Substitutions in a minibinder directed at methylmalonyl-CoA mutase

The binder covered an exposed β-strand edge and the flanking helices of an alphaproteobacterial methylmalonyl-CoA mutase sequence, which may represent a single domain of the enzyme. All structures and binding effects described here were computed, and none has been checked by experiment.

Target sequence: MRQDEGLTRSVTRVLLVQLGNPVGDEIAQVVARSLRDLGVDVVYGGLQDSLQDIVQAAMQEDVDVVGVQLDSGNALDVSEKIGGQLSGIKVVQLAPNMTVEEAVTVIKEAGA

Starting 68-residue binder: SKYEEAFDRIVKELGFDLEDFEDLKERMMKRVEAGMPDKEYYFESAKNKNSEELSKAVLAEFKRLRAQ

Structure prediction before any mutation:
Amino acid sequence: MRQDEGLTRSVTRVLLVQLGNPVGDEIAQVVARSLRDLGVDVVYGGLQDSLQDIVQAAMQEDVDVVGVQLDSGNALDVSEKIGGQLSGIKVVQLAPNMTVEEAVTVIKEAGA
Amino acid sequence: SKYEEAFDRIVKELGFDLEDFEDLKERMMKRVEAGMPDKEYYFESAKNKNSEELSKAVLAEFKRLRAQ
Repeated sequence: MRQDEGLTRSVTRVLLVQLGNPVGDEIAQVVARSLRDLGVDVVYGGLQDSLQDIVQAAMQEDVDVVGVQLDSGNALDVSEKIGGQLSGIKVVQLAPNMTVEEAVTVIKEAGA
Repeated sequence: SKYEEAFDRIVKELGFDLEDFEDLKERMMKRVEAGMPDKEYYFESAKNKNSEELSKAVLAEFKRLRAQ
């Protein structure tokens, strides 16, 4: 057997984006590069204007996981707002105080 | 298309191999088909660390081509 082809297209694909003010977005770039170094395909979408733009990007790029960084102090629950529109795609919100290692772990676990 | 030709040209100009960027090319051509050739996404690939540099250069050229 073999398997698989759709089965063994085995590289997790992640959309990494920020919503809001980009101040402090350097962690997202470091996370993207760390994920790549660990064998994850990353679409680094950077700053997005709205939740709807994030939904469009996730569907268009056919990702497994969406990682979203918000401004410090933003209480928006992204999974609550858009999770129903992204069936089959896991949504991960990157907390303002996460380390790079924590963010990488959460994203990788979401894609497992 | 002019976007596909531009992609291939820039890969060559940067000294990269097209074979290393087949997935990135497919994804960027899907954006062209969707009417968004210059949507600013930067790509990172497990197989090729040059994806970010290439995608930035290609997006700048797609933006120029769309403005014509």

In the starting model, binder Y42 and E44 paired through backbone hydrogen bonds with target Y44 and V42, respectively. On one side of this strand pair, binder Y41 and F43 lay against target V43, while binder D23 formed a salt bridge with target R13, and binder R27 and R31 with target E61. On the other side, binder E44, K49 and E52 formed salt bridges with target R36, D37 and R33, respectively. Each candidate was made from, and compared with, the best design so far, termed the parent.

1. For the R27H, A34H and K39E candidate, binding was expected to be weaker than the parent's. In the parent, binder R27 rested against target R13 and held target E61 by a salt bridge and a hydrogen bond to its backbone, whereas binder A34 and K39 only grazed target Q60 and Q48. The candidate could not be placed reliably on the target. Histidine is shorter than arginine and mostly uncharged, so loss of the E61 link was a plausible cause, although the three substitutions were not separated. The starting design remained the parent.

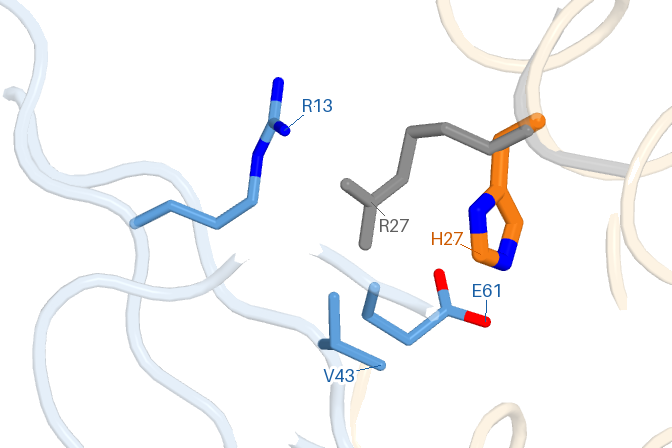
Binder R27H overlaid on the parent's pose near target R13, V43 and E61, with the old side chain in gray, the new one in orange and target residues in blue. In every panel, a dashed line is a polar contact in that particular model; only those that persist from model to model count as bonds in the text.

2. With D23Q, E40D and E52K in the binder, the predicted verdict was worsened binding. Binder D23 and E52 had been paired with target R13 and R33, and binder E40 had brushed target G45. Modeling gave no dependable arrangement for the new complex. Neutralizing one acid and reversing the charge of another would remove partners for both target arginines, which may explain the decline. The parent was kept.

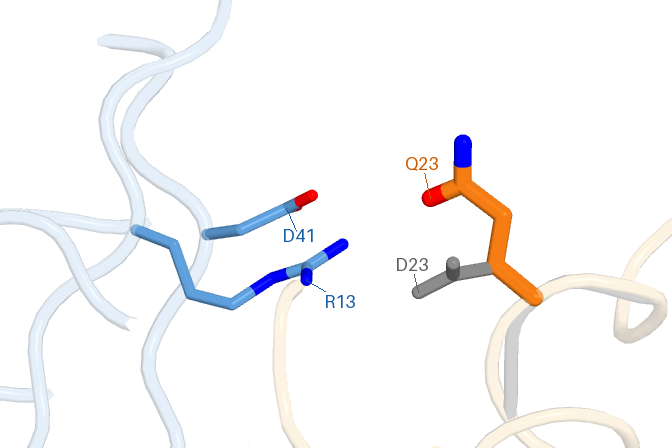
Binder D23Q overlaid on the parent's pose beside target R13 and D41.

3. Once E44F was made, the modeled interaction with the target was greatly strengthened. Binder E44 had lain along target R36 and formed a salt bridge with it. The phenylalanine gave up that charge pair but kept the backbone bond to target V42, and it fitted against target Q29, A32, R33, R36 and Y44. Binder E52 also settled against target R33, and binder K56 gained a hydrogen bond to target Q29. The ring probably filled a hollow between the target's helix and strand, where arginine side chains offer hydrocarbon stems and flat faces as well as charge. This candidate became the parent.

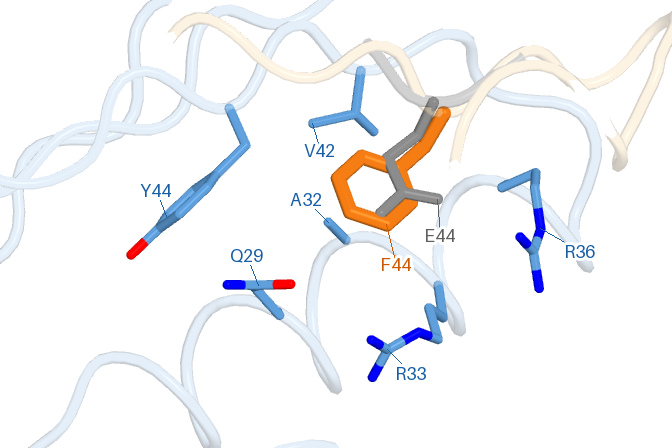
Binder E44F among target Q29, A32, R33, R36, V42 and Y44.

4. Introducing Y41M gave roughly steady predicted binding. The methionine retained the tyrosine's contacts with target V43, A57 and E61, but not with G45. Elsewhere, binder K39 gained a hydrogen bond to target Q48 and binder A46 reached target V40, while the side chain of binder Y42 lost contact with target Y44. A flexible hydrophobic side chain apparently covered this patch about as well as a ring. The substitution was not carried forward.

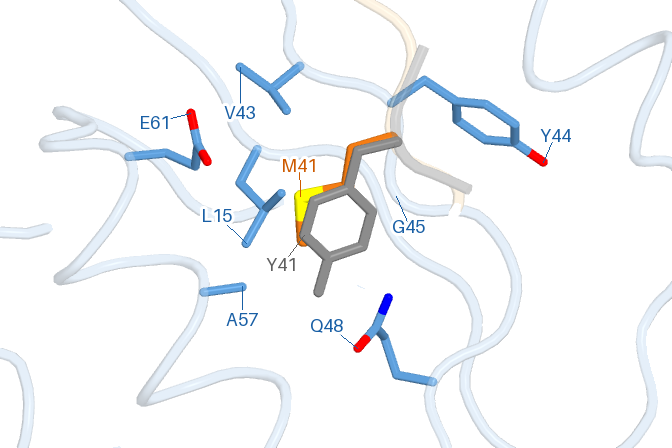
Binder Y41M near target V43, G45, A57 and E61.

5. Here K39R, Y42D and E52L together sharply lowered predicted binding. Binder Y42 had lain against target Y44 within the strand pair, binder E52 had formed salt bridges with target R33 and R36, and binder K39 was peripheral. No reliable complex emerged. Aspartate is a poor strand former and offers little nonpolar surface, and leucine cannot balance arginine charge, so either change could have been responsible. The parent stood.

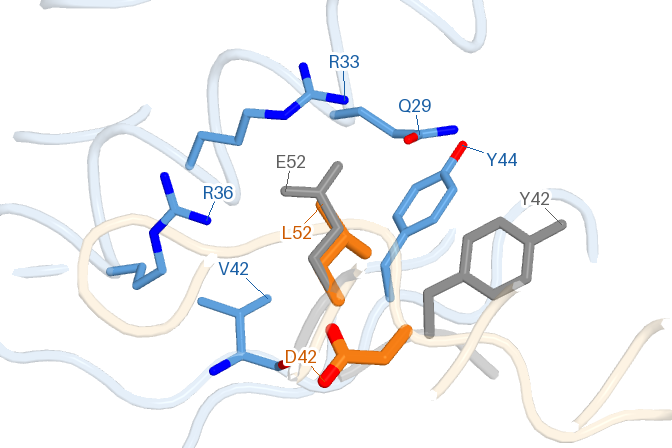
Binder Y42D and E52L overlaid on the parent's pose near target Q29, R33, R36 and Y44.

6. Bearing Y41P, Y42F and F44Y, the binder was predicted to bind much less strongly. The new rings at binder positions 42 and 44 kept their backbone bonds and most of their packing, with the latter exchanging contact with target Q29 for V42. Binder P41, however, touched only target V43, giving up G45, A57 and E61, and binder K49 no longer leaned on target R36. Proline was the likeliest cause, since it covered less surface and would constrain the backbone just before the strand, but it was not tested alone. None of the three was retained.

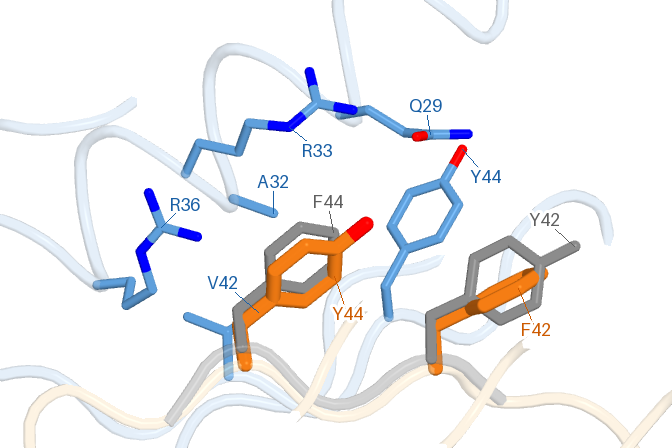
Binder F44Y and Y42F with target Q29, A32, R33, R36, V42 and Y44.

7. For the M36Q candidate, binding was expected to be about on par with the parent's. Binder M36 had only skimmed target Q60, and the glutamine made no persistent contact, although binder R27 gained a hydrogen bond to the backbone of target E61. This loop position seemed to contribute little directly. The parent was unchanged.

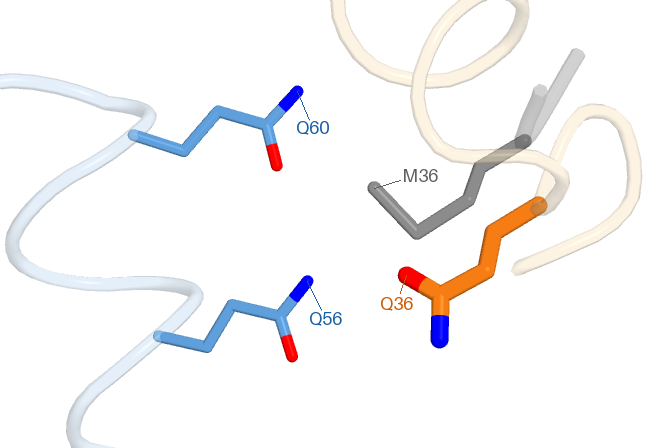
Binder M36Q near target Q56 and Q60.

8. The computed verdict on F43T, F44Q and K49W was severely worsened binding. In the parent, binder F43 covered target V43, binder F44 occupied the hollow beside target A32, and binder K49 lay against target R36 while pairing with target D37. The candidate's position on the target was uncertain. Removing rings from both faces of the binder strand, along with a salt bridge, probably left too little to hold it, though the individual costs were unknown. The candidate was discarded.

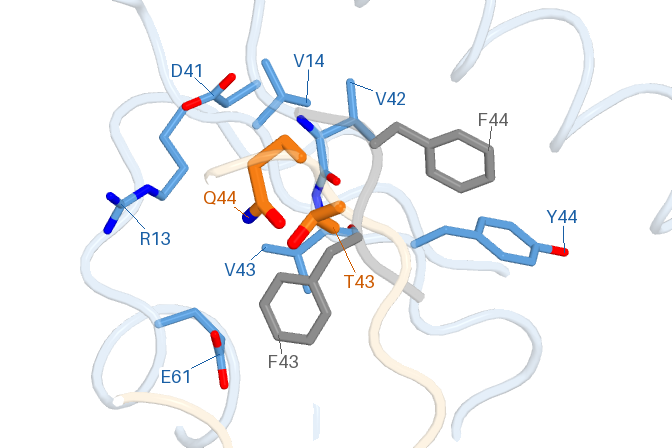
Binder F44Q and F43T overlaid on the parent's pose along target D41, V42, V43 and Y44.

9. After K39P, the modeled interaction was undermined. Binder K39 had made only glancing contact with target Q48, and the proline made none that lasted. So small a difference in contacts did not explain the result; proline may have restricted the loop leading into the binder strand. The parent was retained.

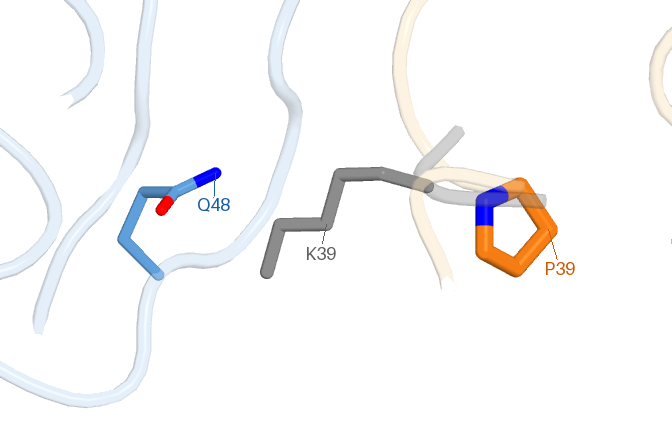
Binder K39P near target Q48.

10. Introducing F44S led to looser predicted binding. The serine preserved the backbone bond to target V42 and still touched target R36, but it lost the ring's contacts with target Q29, A32, R33 and Y44. Binder K49 disengaged from target R36 and D37, and binder K56 from target Q29, while binder S45 gained a hydrogen bond to target D41. Strand pairing evidently could not make up for an emptied hollow. The parent kept F44.

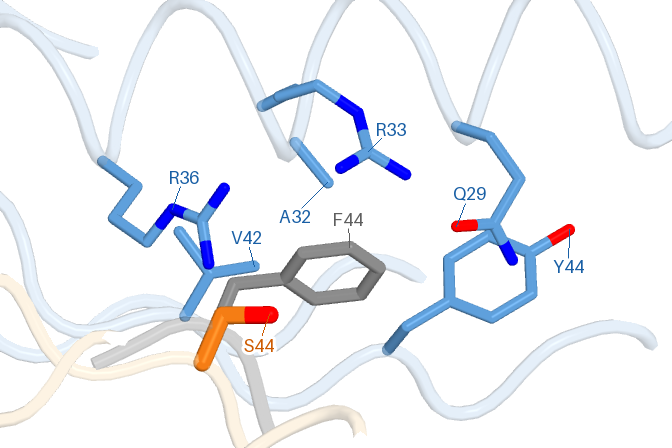
Binder F44S with target Q29, A32, R33, R36, V42 and Y44.

11. Here F44R greatly lowered computed binding. Whereas binder F44 had nestled between the target's helix and strand, the arginine candidate found no convincing placement. A positive charge in that site would sit close to target R33 and R36, so repulsion probably compounded the loss of the ring. Again the parent kept F44.

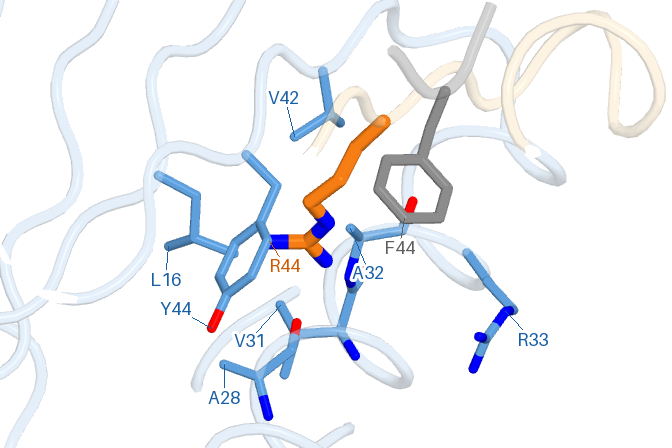
Binder F44R overlaid on the parent's pose near target A32, R33, V42 and Y44.

12. Bearing F43Y, the binder was predicted to bind more strongly. The tyrosine kept the phenylalanine's contact with target V43 and extended to target E61, with which it formed a hydrogen bond, while binder Y41 lost its own contact with E61. The added hydroxyl appeared useful in this arrangement, where a nonpolar patch bordered a carboxylate with no tyrosine hydrogen bond yet in place. This candidate became the parent.

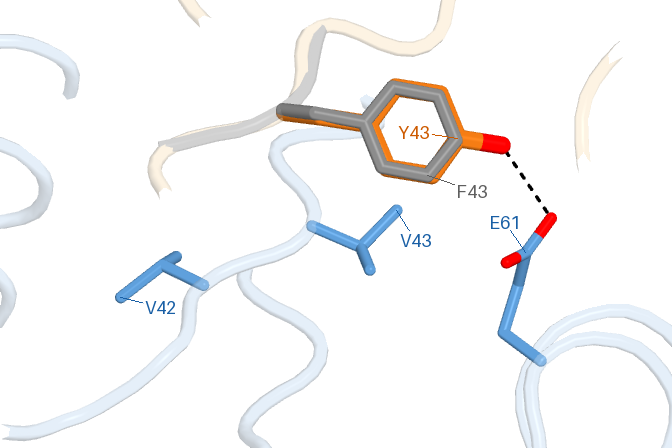
Binder F43Y with target V42, V43 and E61.

13. For the M36Q, F44Y and R64K candidate, binding was expected to be stronger than the parent's. Binder Y44 preserved the backbone bond and the contacts with target A32, R33, R36, V42 and Y44, and it now met target Q29 through a hydrogen bond. Binder position 36 still only grazed target Q60, and position 64 stayed clear of the target. Binder D23 also gained a salt bridge with target R13, and binder Y41 a hydrogen bond to target Q48. The new hydroxyl was a plausible contributor but was not isolated; the result did suggest that F44Y had not driven the decline of candidate 6. All three substitutions were carried forward.

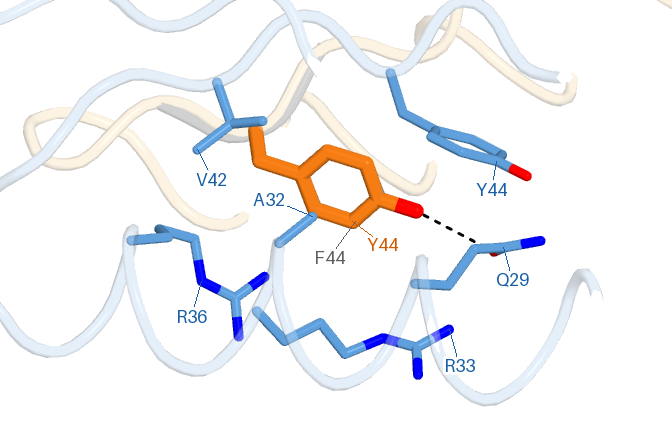
Binder F44Y among target Q29, A32, R33, R36, V42 and Y44.

14. With E40Q, Y42K and Y43F, the predicted verdict was worsened binding. Binder Q40 lost the glutamate's light contacts with target Y44, G45 and G46. Binder K42 stayed paired with target Y44 but no longer reached target Q29, and binder F43 kept target V43 while losing E61. The links of binder D23 and R27 to target R13, and of binder Y41 to target Q48, also disappeared. New contacts from binder Y41, S45 and A46 to target E61, D41 and R36, respectively, apparently did not compensate. No single substitution could be blamed, and the parent stood.

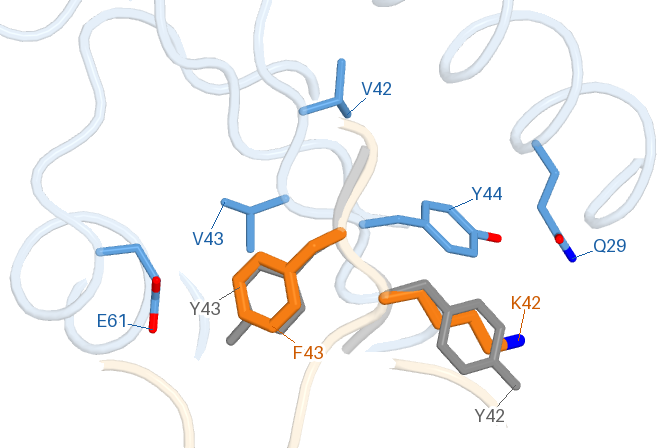
Binder Y42K and Y43F near target Q29, V43, Y44 and E61.

15. Once R31A, Y43F and Y44P were made, the modeled interaction was badly undermined. Binder R31 had bonded to target Q60 and E61, binder Y43 to target E61, and binder Y44 to target Q29 and the backbone of V42. The candidate could not be docked with any certainty. Proline lacks an amide hydrogen for strand pairing and could not replace the ring in the hollow, while the other substitutions removed partners of target E61. These effects may have combined. The parent was kept.

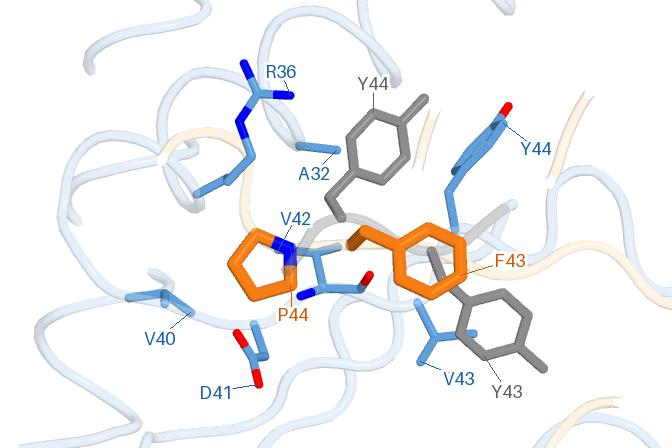
Binder Y44P and Y43F overlaid on the parent's pose near target A32, R36, V42, V43 and Y44.

16. Introducing E5A, I10V and R66Y gave tighter predicted binding. None of these helical binder positions made lasting contact with the target, before or after. At the interface, binder R27 gained a hydrogen bond to the backbone of target E61, and binder Y41 moved from target G45 and Q48 to lie against and hydrogen-bond with E61. Binder D23 lost its salt bridge with target R13. These mixed shifts did not clearly explain the gain, which may have arisen indirectly through the binder's fold. This candidate became the parent.

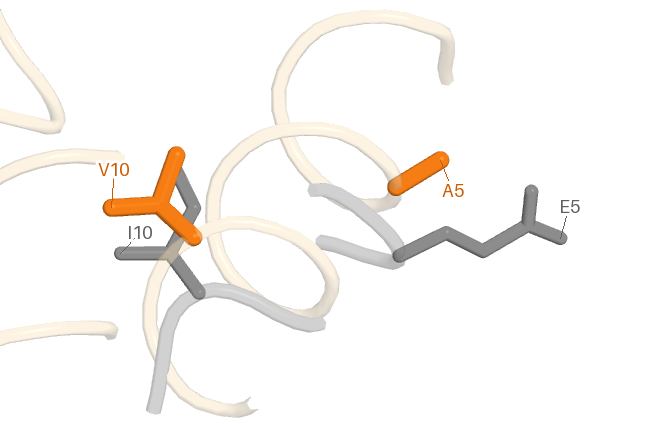
Binder E5A and I10V, with no target residue near enough to be drawn.

17. Here Y43F, K47G and L59S kept computed binding about steady. In this parent, binder Y43 contacted only target V43, and the phenylalanine touched target D41, V42 and V43. Binder positions 47 and 59 stayed off the target. Binder S45 gained a hydrogen bond to target D41, whereas binder R27 lost contact with target R13 and the E61 backbone, and binder A46 with target G39. The hydroxyl at position 43 was perhaps dispensable because it no longer bonded to target E61. The substitutions were not adopted.

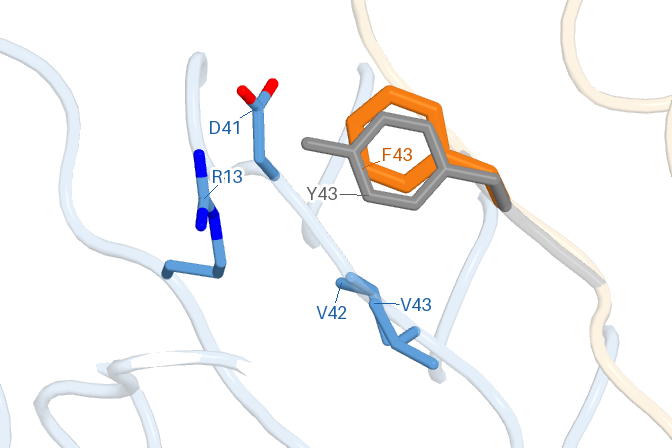
Binder Y43F with target R13, D41, V42 and V43.

18. Bearing K47I, the binder was predicted to bind far less strongly. Binder K47 had no lasting target contact, and the isoleucine added one with target V11, so the contacts did not account for the loss. Because glycine had been tolerated here in candidate 17, a β-branched side chain straining the loop seemed more likely than a need for lysine's charge. The parent was retained.

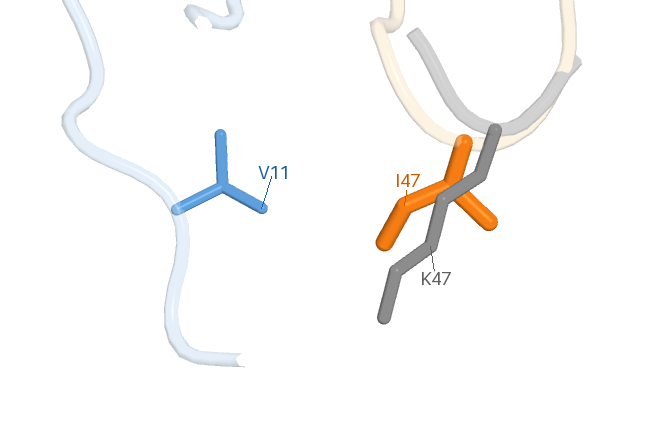
Binder K47I beside target V11.

The best design overall was candidate 16, which differed from the start by E5A, I10V, M36Q, F43Y, E44Y, R64K and R66Y. Its interface was modeled with confidence, and its predicted binding was far stronger than that of the starting design.

Final sequence: SKYEAAFDRVVKELGFDLEDFEDLKERMMKRVEAGQPDKEYYYYSAKNKNSEELSKAVLAEFKKLYAQ

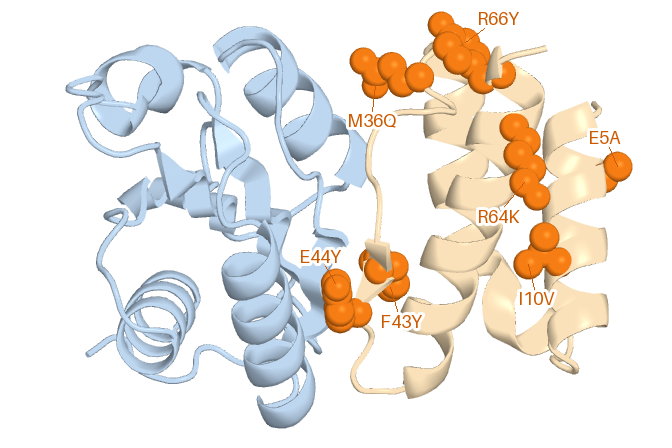
The final complex, with the target in pale blue, the binder in pale orange and side chains differing from the start as orange spheres.

The predictions favored a binder strand paired with target V42 and Y44 and carrying aromatic side chains on both faces. Binder position 44 mattered most clearly, calling for phenylalanine or tyrosine against target Q29, A32, R33 and R36; glutamate, serine and especially arginine were disfavored. Binder position 43 suited a ring over target V43, with a hydroxyl apparently helping when it reached target E61. Binder position 42 was best left as tyrosine against target Y44, and position 41 accepted tyrosine or methionine.

Around this core, the favored designs kept complementary charges, with binder R27 facing target E61, binder K49 facing target D37, and binder E52 facing target R33 and R36, although these positions were only altered in combinations. The models argued against proline in or just before the binder strand, positive charge directed at target R33 and R36, and isoleucine at binder loop position 47.